User: How does this 67-residue minibinder sit on its target, a CobQ/CobB/MinD/ParA nucleotide binding domain-containing protein from Syntrophothermus?

Starting design: MKIKLKRVPKSPEEFKENLRRYFKEAKSESPKKFGYFLVALRVLGKLLPPEEREEFKKFVEAILKEI

Target: MVIDYDWMAGVMDMKLVAVTSIREGAGKTTLAVNLACGLARGGYPVAIVDMGRDSAARRWLEKLSGLPSGLALASWEELRQGIDERAGVAVVDLELTDPPGAEVLARADVVMAVIGFAGDMPDRDELDRIERKVQSIRQKETGIDLVVPNRVNPREWKENENKLMTLIEVWGEERIANPVPG

Computed backbone of the complex, before any changes:
């Protein structure tokens, strides 16, 4: 397989990845930080933007003794002003209910929703409403591009299967990521 | 904090080698870290130009079969 280095270095505008959740406690911030770290270790320059209610991602990153090479903490305002600069991925940790999040969602190249399996999961009607809300904000037929089942206990296979089927009914199997264990 | 963007990989081979190394590190560290890595691969796939996505998917599948 060949990934065209020239597109990575010379033609790629900064890409925005919006990370959101529907319920508190889904593990959104942890996943957003680990996603950003993973992308940076793959060789992409990555900015992480904390637009969460309690600044959890910023607080976590400030406690680290050093950021991984290629990872930087940024504000949304800093990123907006440089969004047309070459090379990089921005991972934006945001709340669906906050007005600044809508601008990010509208501009995002990928919208990722984290769904926690450890607690009560939204029913199908609520999931459908969230998908339609994101579609409307983005003005696209695909609202949420990737759904991540998180905090999954592998031993609860029957309950996990039921939850996964609900997600598949709303978003389709292709949009469902491999479950992340708790 | 200001944006501090580092250089991209120098070649497609360096990029692939970085991913292979991270794959092995994540898998050996924990199932949770491996899960985060798989999510990162899905995101990379969606960020690639459409014409490169199938080749990237095969690359990921090949790496996963090595385990």
């Amino acid at each position: 397989m060949v990934i065209d280095y020239d597109w990575m270095a010379g033609v790629m505008d900064m890409k925005l990845v919006a990370v959101t959740s529907i319920r508190e406690g889904a593990g959104k911030t942890t996943l957003a930080v680990n996603l950003a770290c993973g992308l940076a270790r793959g060789g992409y320059p990555v900015a992480i933007v904390d637009m969460g209610r309690d600044s959890a991602a910023r607080r976590w990153l400030e406690k680290l003794s050093g950021l991984p090479s290629g990872l930087a903490l940024a504000s949304w305002e800093e990123l907006r002003q440089g969004i047309d600069e070459r090379a990089g991925v921005a991972v934006v940790d945001l709340e669906l209910t906050d007005p600044p999040g809508a601008e990010v969602l509208a501009r995002a190249d990928v919208v990722m929703a984290v769904i926690g399996f450890a607690g009560d999961m939204p029913d199908r009607d609520e999931l459908d409403r969230i998908e339609r809300k994101v579609q409307s904000i983005r003005q696209k037929e695909t609202g949420i591009d990737l759904v991540v089942p998180n905090r999954v206990n592998p031993r609860e296979w029957k309950e996990n299967e039921n939850k996964l089927m609900t997600l598949i009914e709303v978003w389709g199997e292709e949009r469902i990521a491999n479950p992340v264990p708790g | 904090m200001k944006i501090k963007l580092k250089r991209v990989p120098k070649s497609p081979e360096e990029f692939k080698e970085n991913l292979r190394r991270y794959f092995k590190e994540a898998k050996s560290e924990s199932p949770k870290k491996f899960g985060y890595f798989l999510v990162a691969l899905r995101v990379l796939g969606k960020l690639l130009p459409p014409e490169e996505r199938e080749e990237f998917k095969k690359f990921v599948e090949a790496i996963l079969k090595e385990i």

Model: All structures and binding effects here are computed, and confirming them would take experiments. The binder's second helix lays Y36, V39, V43, L44 and L47 across a largely hydrophobic target surface, while its R42 hydrogen-bonds to the target backbone. Its first helix lies along target G38 to Y44, with binder E25 salt-bridged to target R41. This design is our template until a variant improves on it.

User: What about L to V at position 44 with E to S at position 55?

Model: Binder L44 touches target L39 and Y44, and binder E55 meets target M1. The modelled interaction stays about the same. Valine keeps only target Y44 and serine has no steady partner, so the lost contacts seem dispensable.

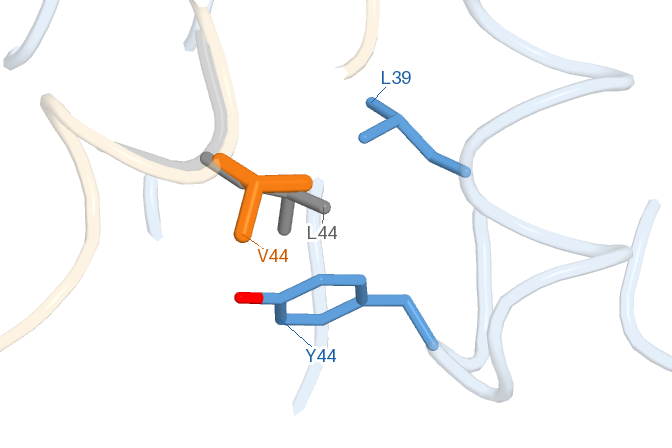
L to V at position 44 near target L39 and Y44, with the old side chain gray, the new one orange and target residues blue. In every panel, a dashed line is a polar contact in that particular model; a bond that most other predictions lack is treated as absent in the text.

User: And M to V at position 1 with P to N at position 9?

Model: Binder M1 grazes target E78, while loop residue P9 rests against target Y5 and G43. Predicted strength hardly moves. Valine still grazes E78, and asparagine hydrogen-bonds to the backbone of target G42 and G43, perhaps just offsetting lost proline packing.

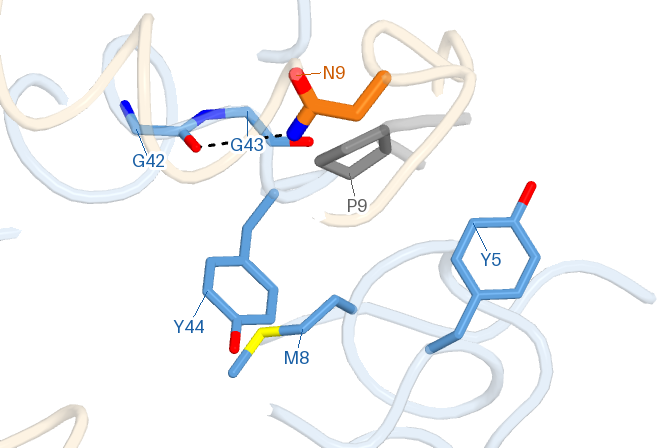
P to N at position 9, with target Y5, G42 and G43.

User: What does L to P at position 5 do?

Model: This loop leucine leans on target P45. There is little change in the modelled interaction, and proline keeps that contact.

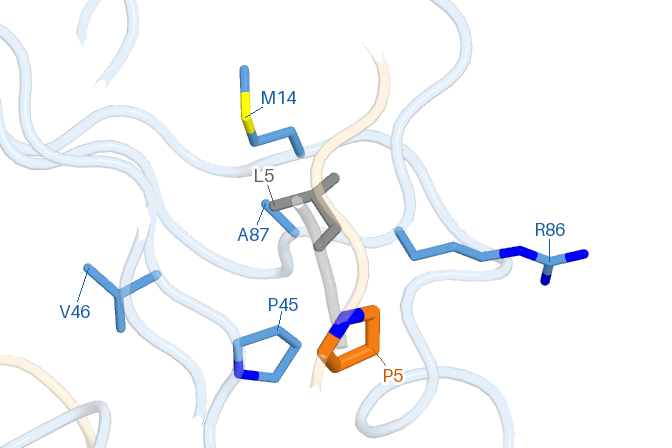
L to P at position 5, beside target P45.

User: How about K to P at position 2?

Model: Binder K2, in the same loop, has no steady target contact. The prediction is much the same, with proline only brushing target R86.

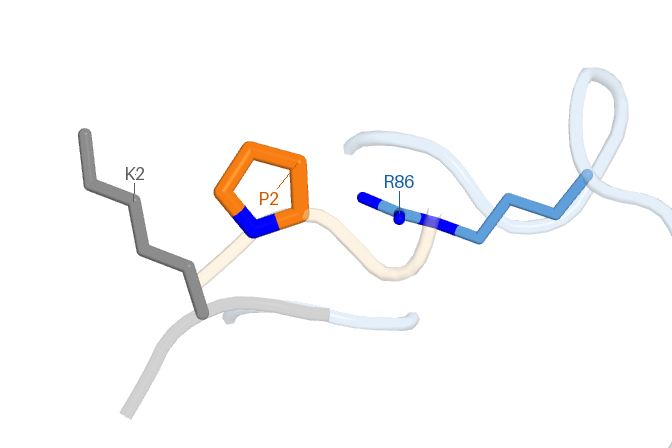
K to P at position 2 near target R86, with the old binder overlaid on the new pose.

User: What happens with V to W at position 43?

Model: From the second helix, V43 contacts target V17 and L35. The modelled interaction gets far weaker. No reliable binding arrangement emerges, so new contacts cannot be read, but tryptophan is probably too bulky for this site.

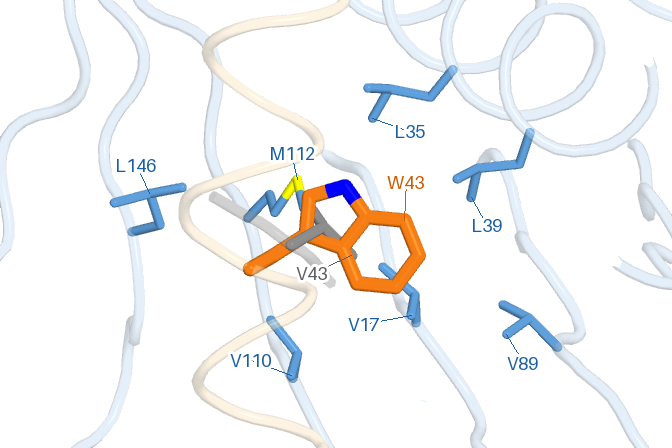
V to W at position 43, among target V17, L35 and M112.

User: And F to W at position 59?

Model: F59, in the binder's third helix, touches target M1. Modelled strength is essentially unchanged. That contact and the binder's E25 salt bridge both disappear, suggesting neither is essential.

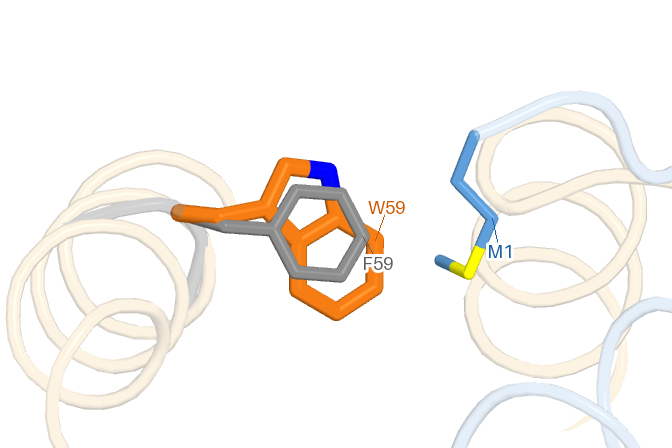
F to W at position 59, with target M1.

User: What about Y to E at position 22 with R to Q at position 42?

Model: Binder Y22 lies against target G38 and R41. Binder R42 touches target L146 and hydrogen-bonds to the backbone of target E174 and I176. The modelled interaction holds roughly level. Glutamate retains target R41, while glutamine meets target A177 and bonds to the backbone of target N178, possibly replacing one anchor with another.

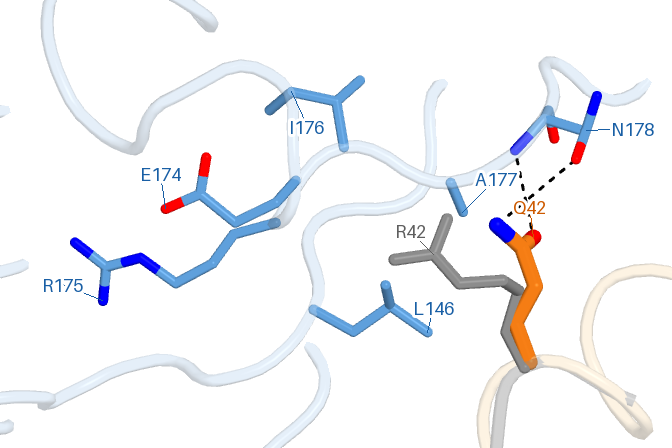
R to Q at position 42, with target L146 and E174 through N178.

User: How does F to L at position 15 fare?

Model: In the first helix, F15 contacts target I3, G42 and Y44. The modelled interaction gets stronger, and this variant becomes the template. Leucine keeps G42 and Y44, binder P9 gains target Y44, and binder N18 hydrogen-bonds to the backbone of target G42. A smaller side chain may let this region settle better, though that bond also appeared earlier without a gain.

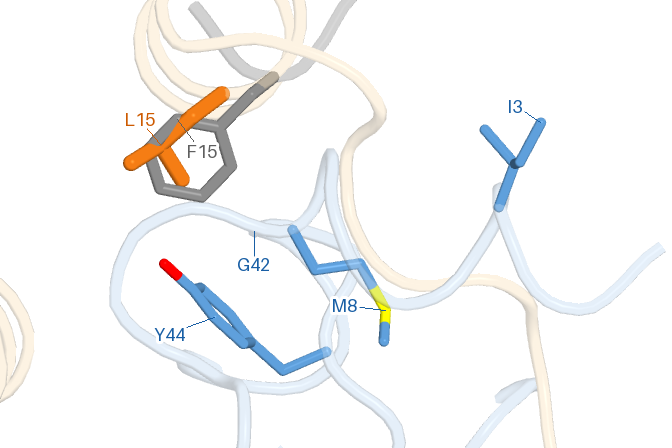
F to L at position 15, near target I3, G42 and Y44.

User: And E to Q at position 25 with Y to S at position 36?

Model: Binder E25 pairs with target R41, and binder Y36 covers target L31, N34 and V180. The result is a far weaker modelled interaction. The pose shifts, glutamine only skims R41, and serine holds just N34, with a hydrogen bond. Since the salt bridge was lost harmlessly before, the missing ring is the likelier cause, but neither substitution is isolated.

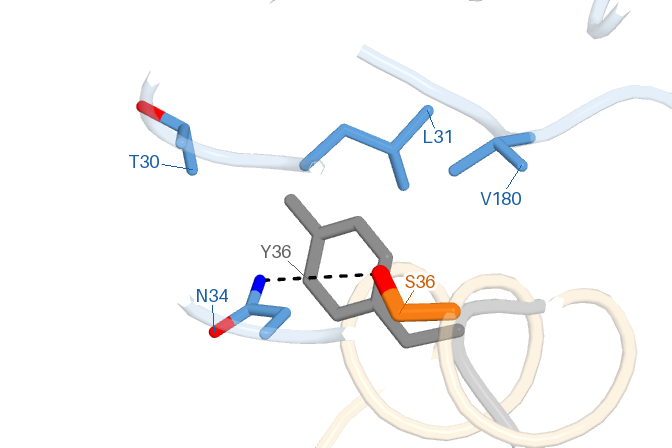
Y to S at position 36, with target L31, N34 and V180.

User: What does L to P at position 5 do on this template?

Model: Here binder L5 lacks a steady partner. Predicted binding stays comparable, with proline making only glancing contact with target P45.

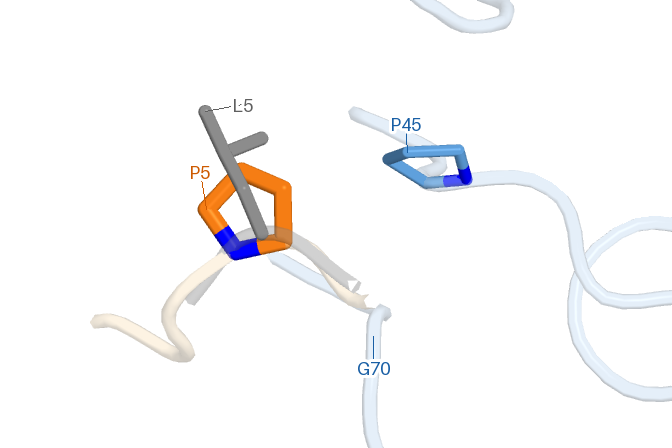
L to P at position 5, near target P45 and G70.

User: How about K to T at position 6?

Model: This loop lysine has no lasting target contact. The modelled interaction is about as strong as before, and threonine finds no partner either.

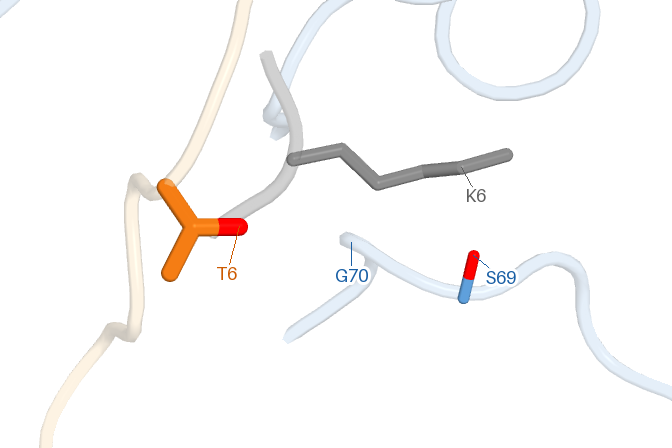
K to T at position 6, with target S69 and G70.

User: And M to F at position 1 with K to I at position 4?

Model: Neither loop residue steadily engages the target. The pair leaves modelled strength about level. Phenylalanine reaches target L73 and isoleucine brushes target A72, but such peripheral contacts seem to add little.

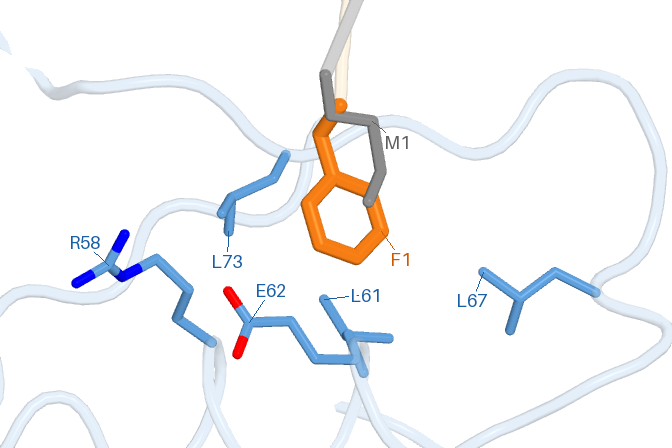
M to F at position 1, near target L61, L67 and L73.

User: What about K to P at position 2 with A to V at position 40?

Model: Binder K2 has no steady partner, and A40, in the second helix, scarcely reaches target L35 and L39. Together the substitutions strengthen the modelled interaction, and both enter the template. The pose shifts and valine settles against target L35 and G38, while proline stays unengaged. Valine plausibly fills spare hydrophobic room. Proline alone was neutral on the earlier template, but a contribution here is not excluded.

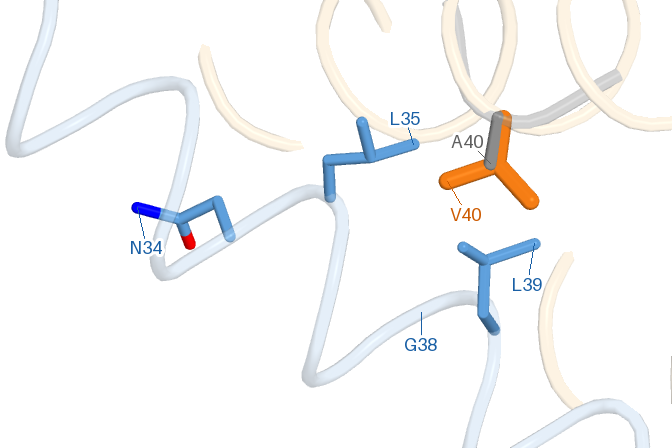
A to V at position 40, with target L35, G38 and L39.

User: What happens with V to Y at position 39 and E to L at position 52?

Model: Binder V39 touches target V148, while E52, in the binder's third helix, has no steady contact. The modelled interaction gets weaker. Tyrosine adds target L31, A177, N178 and V180, including a backbone hydrogen bond to N178, and leucine finds target W7. However, binder Y36, L38 and V40 lose target V180, N178 and L35, respectively. Tyrosine may displace its neighbors, though either substitution could be responsible.

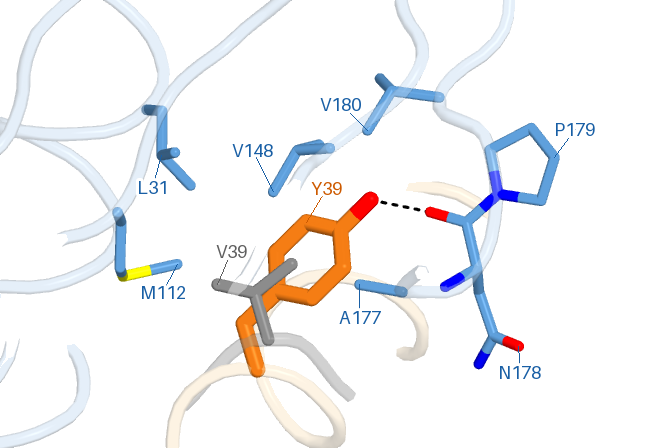
V to Y at position 39, among target L31, V148, N178 and V180.

User: And E to D at position 25?

Model: Binder E25 forms the salt bridge to target R41. Predicted strength barely changes. Aspartate preserves the bridge, so the shorter acid apparently suffices.

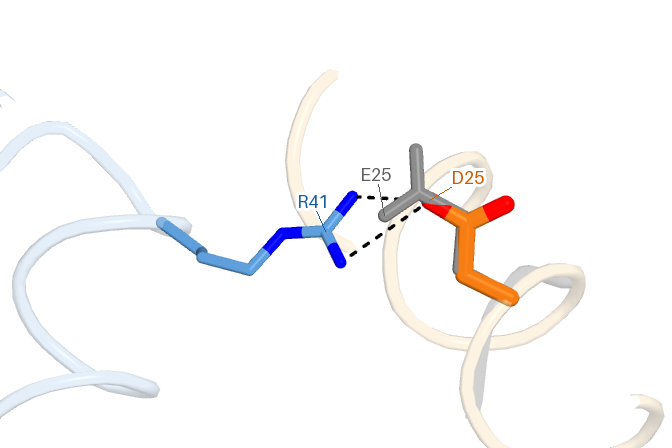
E to D at position 25, beside target R41.

User: How about M to N at position 1 with K to E at position 10?

Model: Both loop residues lack steady target contacts. The modelled interaction remains similar, and their replacements are equally unengaged.

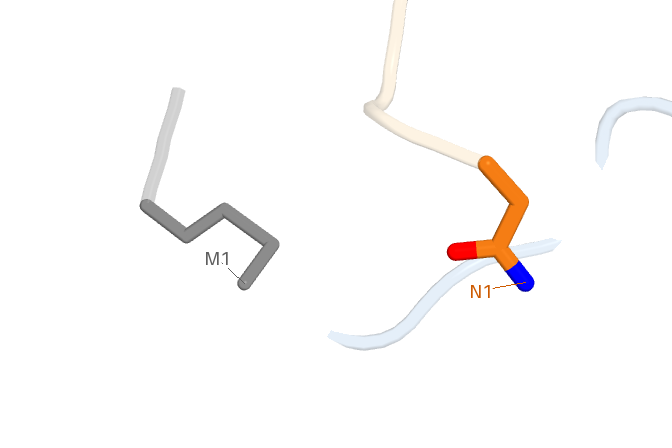
M to N at position 1, with the old binder overlaid on the new pose and no target residue close enough to draw.

User: What does L to D at position 47 do?

Model: From the second helix, L47 nestles among target K15, V17, V89 and V110. This substitution weakens the modelled interaction. Aspartate only grazes K15, although binder K46 gains a hydrogen bond to the backbone of target D145. A short, charged side chain probably suits this valine-lined patch poorly.

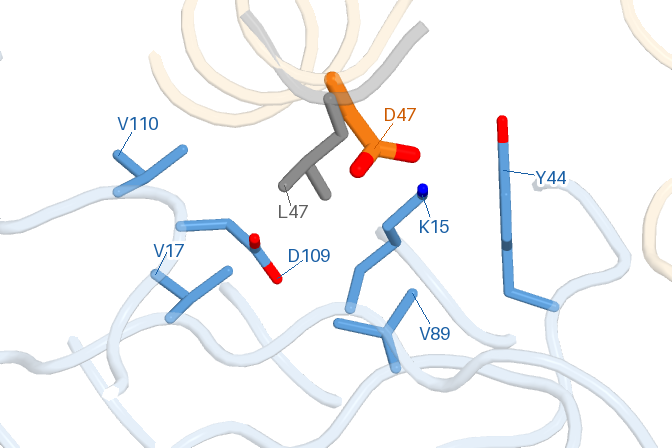
L to D at position 47, with target K15, V17, V89 and V110.

User: Which design comes out best?

Model: The predictions favor this sequence: MPIKLKRVPKSPEELKENLRRYFKEAKSESPKKFGYFLVVLRVLGKLLPPEEREEFKKFVEAILKEI

It carries K to P at position 2, F to L at position 15 and A to V at position 40. Its modelled interaction is far stronger than the starting design's, with a confidently predicted interface.

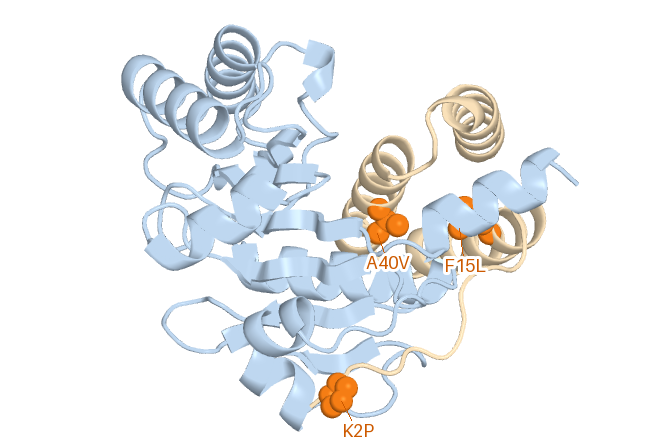
The final complex, with the target pale blue, the binder pale orange and the substituted side chains as orange spheres.

User: What does this target want from a binder?

Model: The predictions favor a closely fitted hydrophobic face on the binder's second helix: an aromatic Y36, compact valines at 39, 40 and 43, and leucine at 47. In the first helix, they prefer leucine to phenylalanine at 15. The evidence for 36, 39 and 40 comes from paired substitutions and is less certain.

Around this core, binder N18, E25, K33 and R42 supply polar contacts, with aspartate tolerated at 25 and glutamine at 42. Changes confined to the N-terminal loop make little predicted difference. The predictions argue against bulky rings at 43 and probably 39, a small polar residue at 36, and an acid at 47.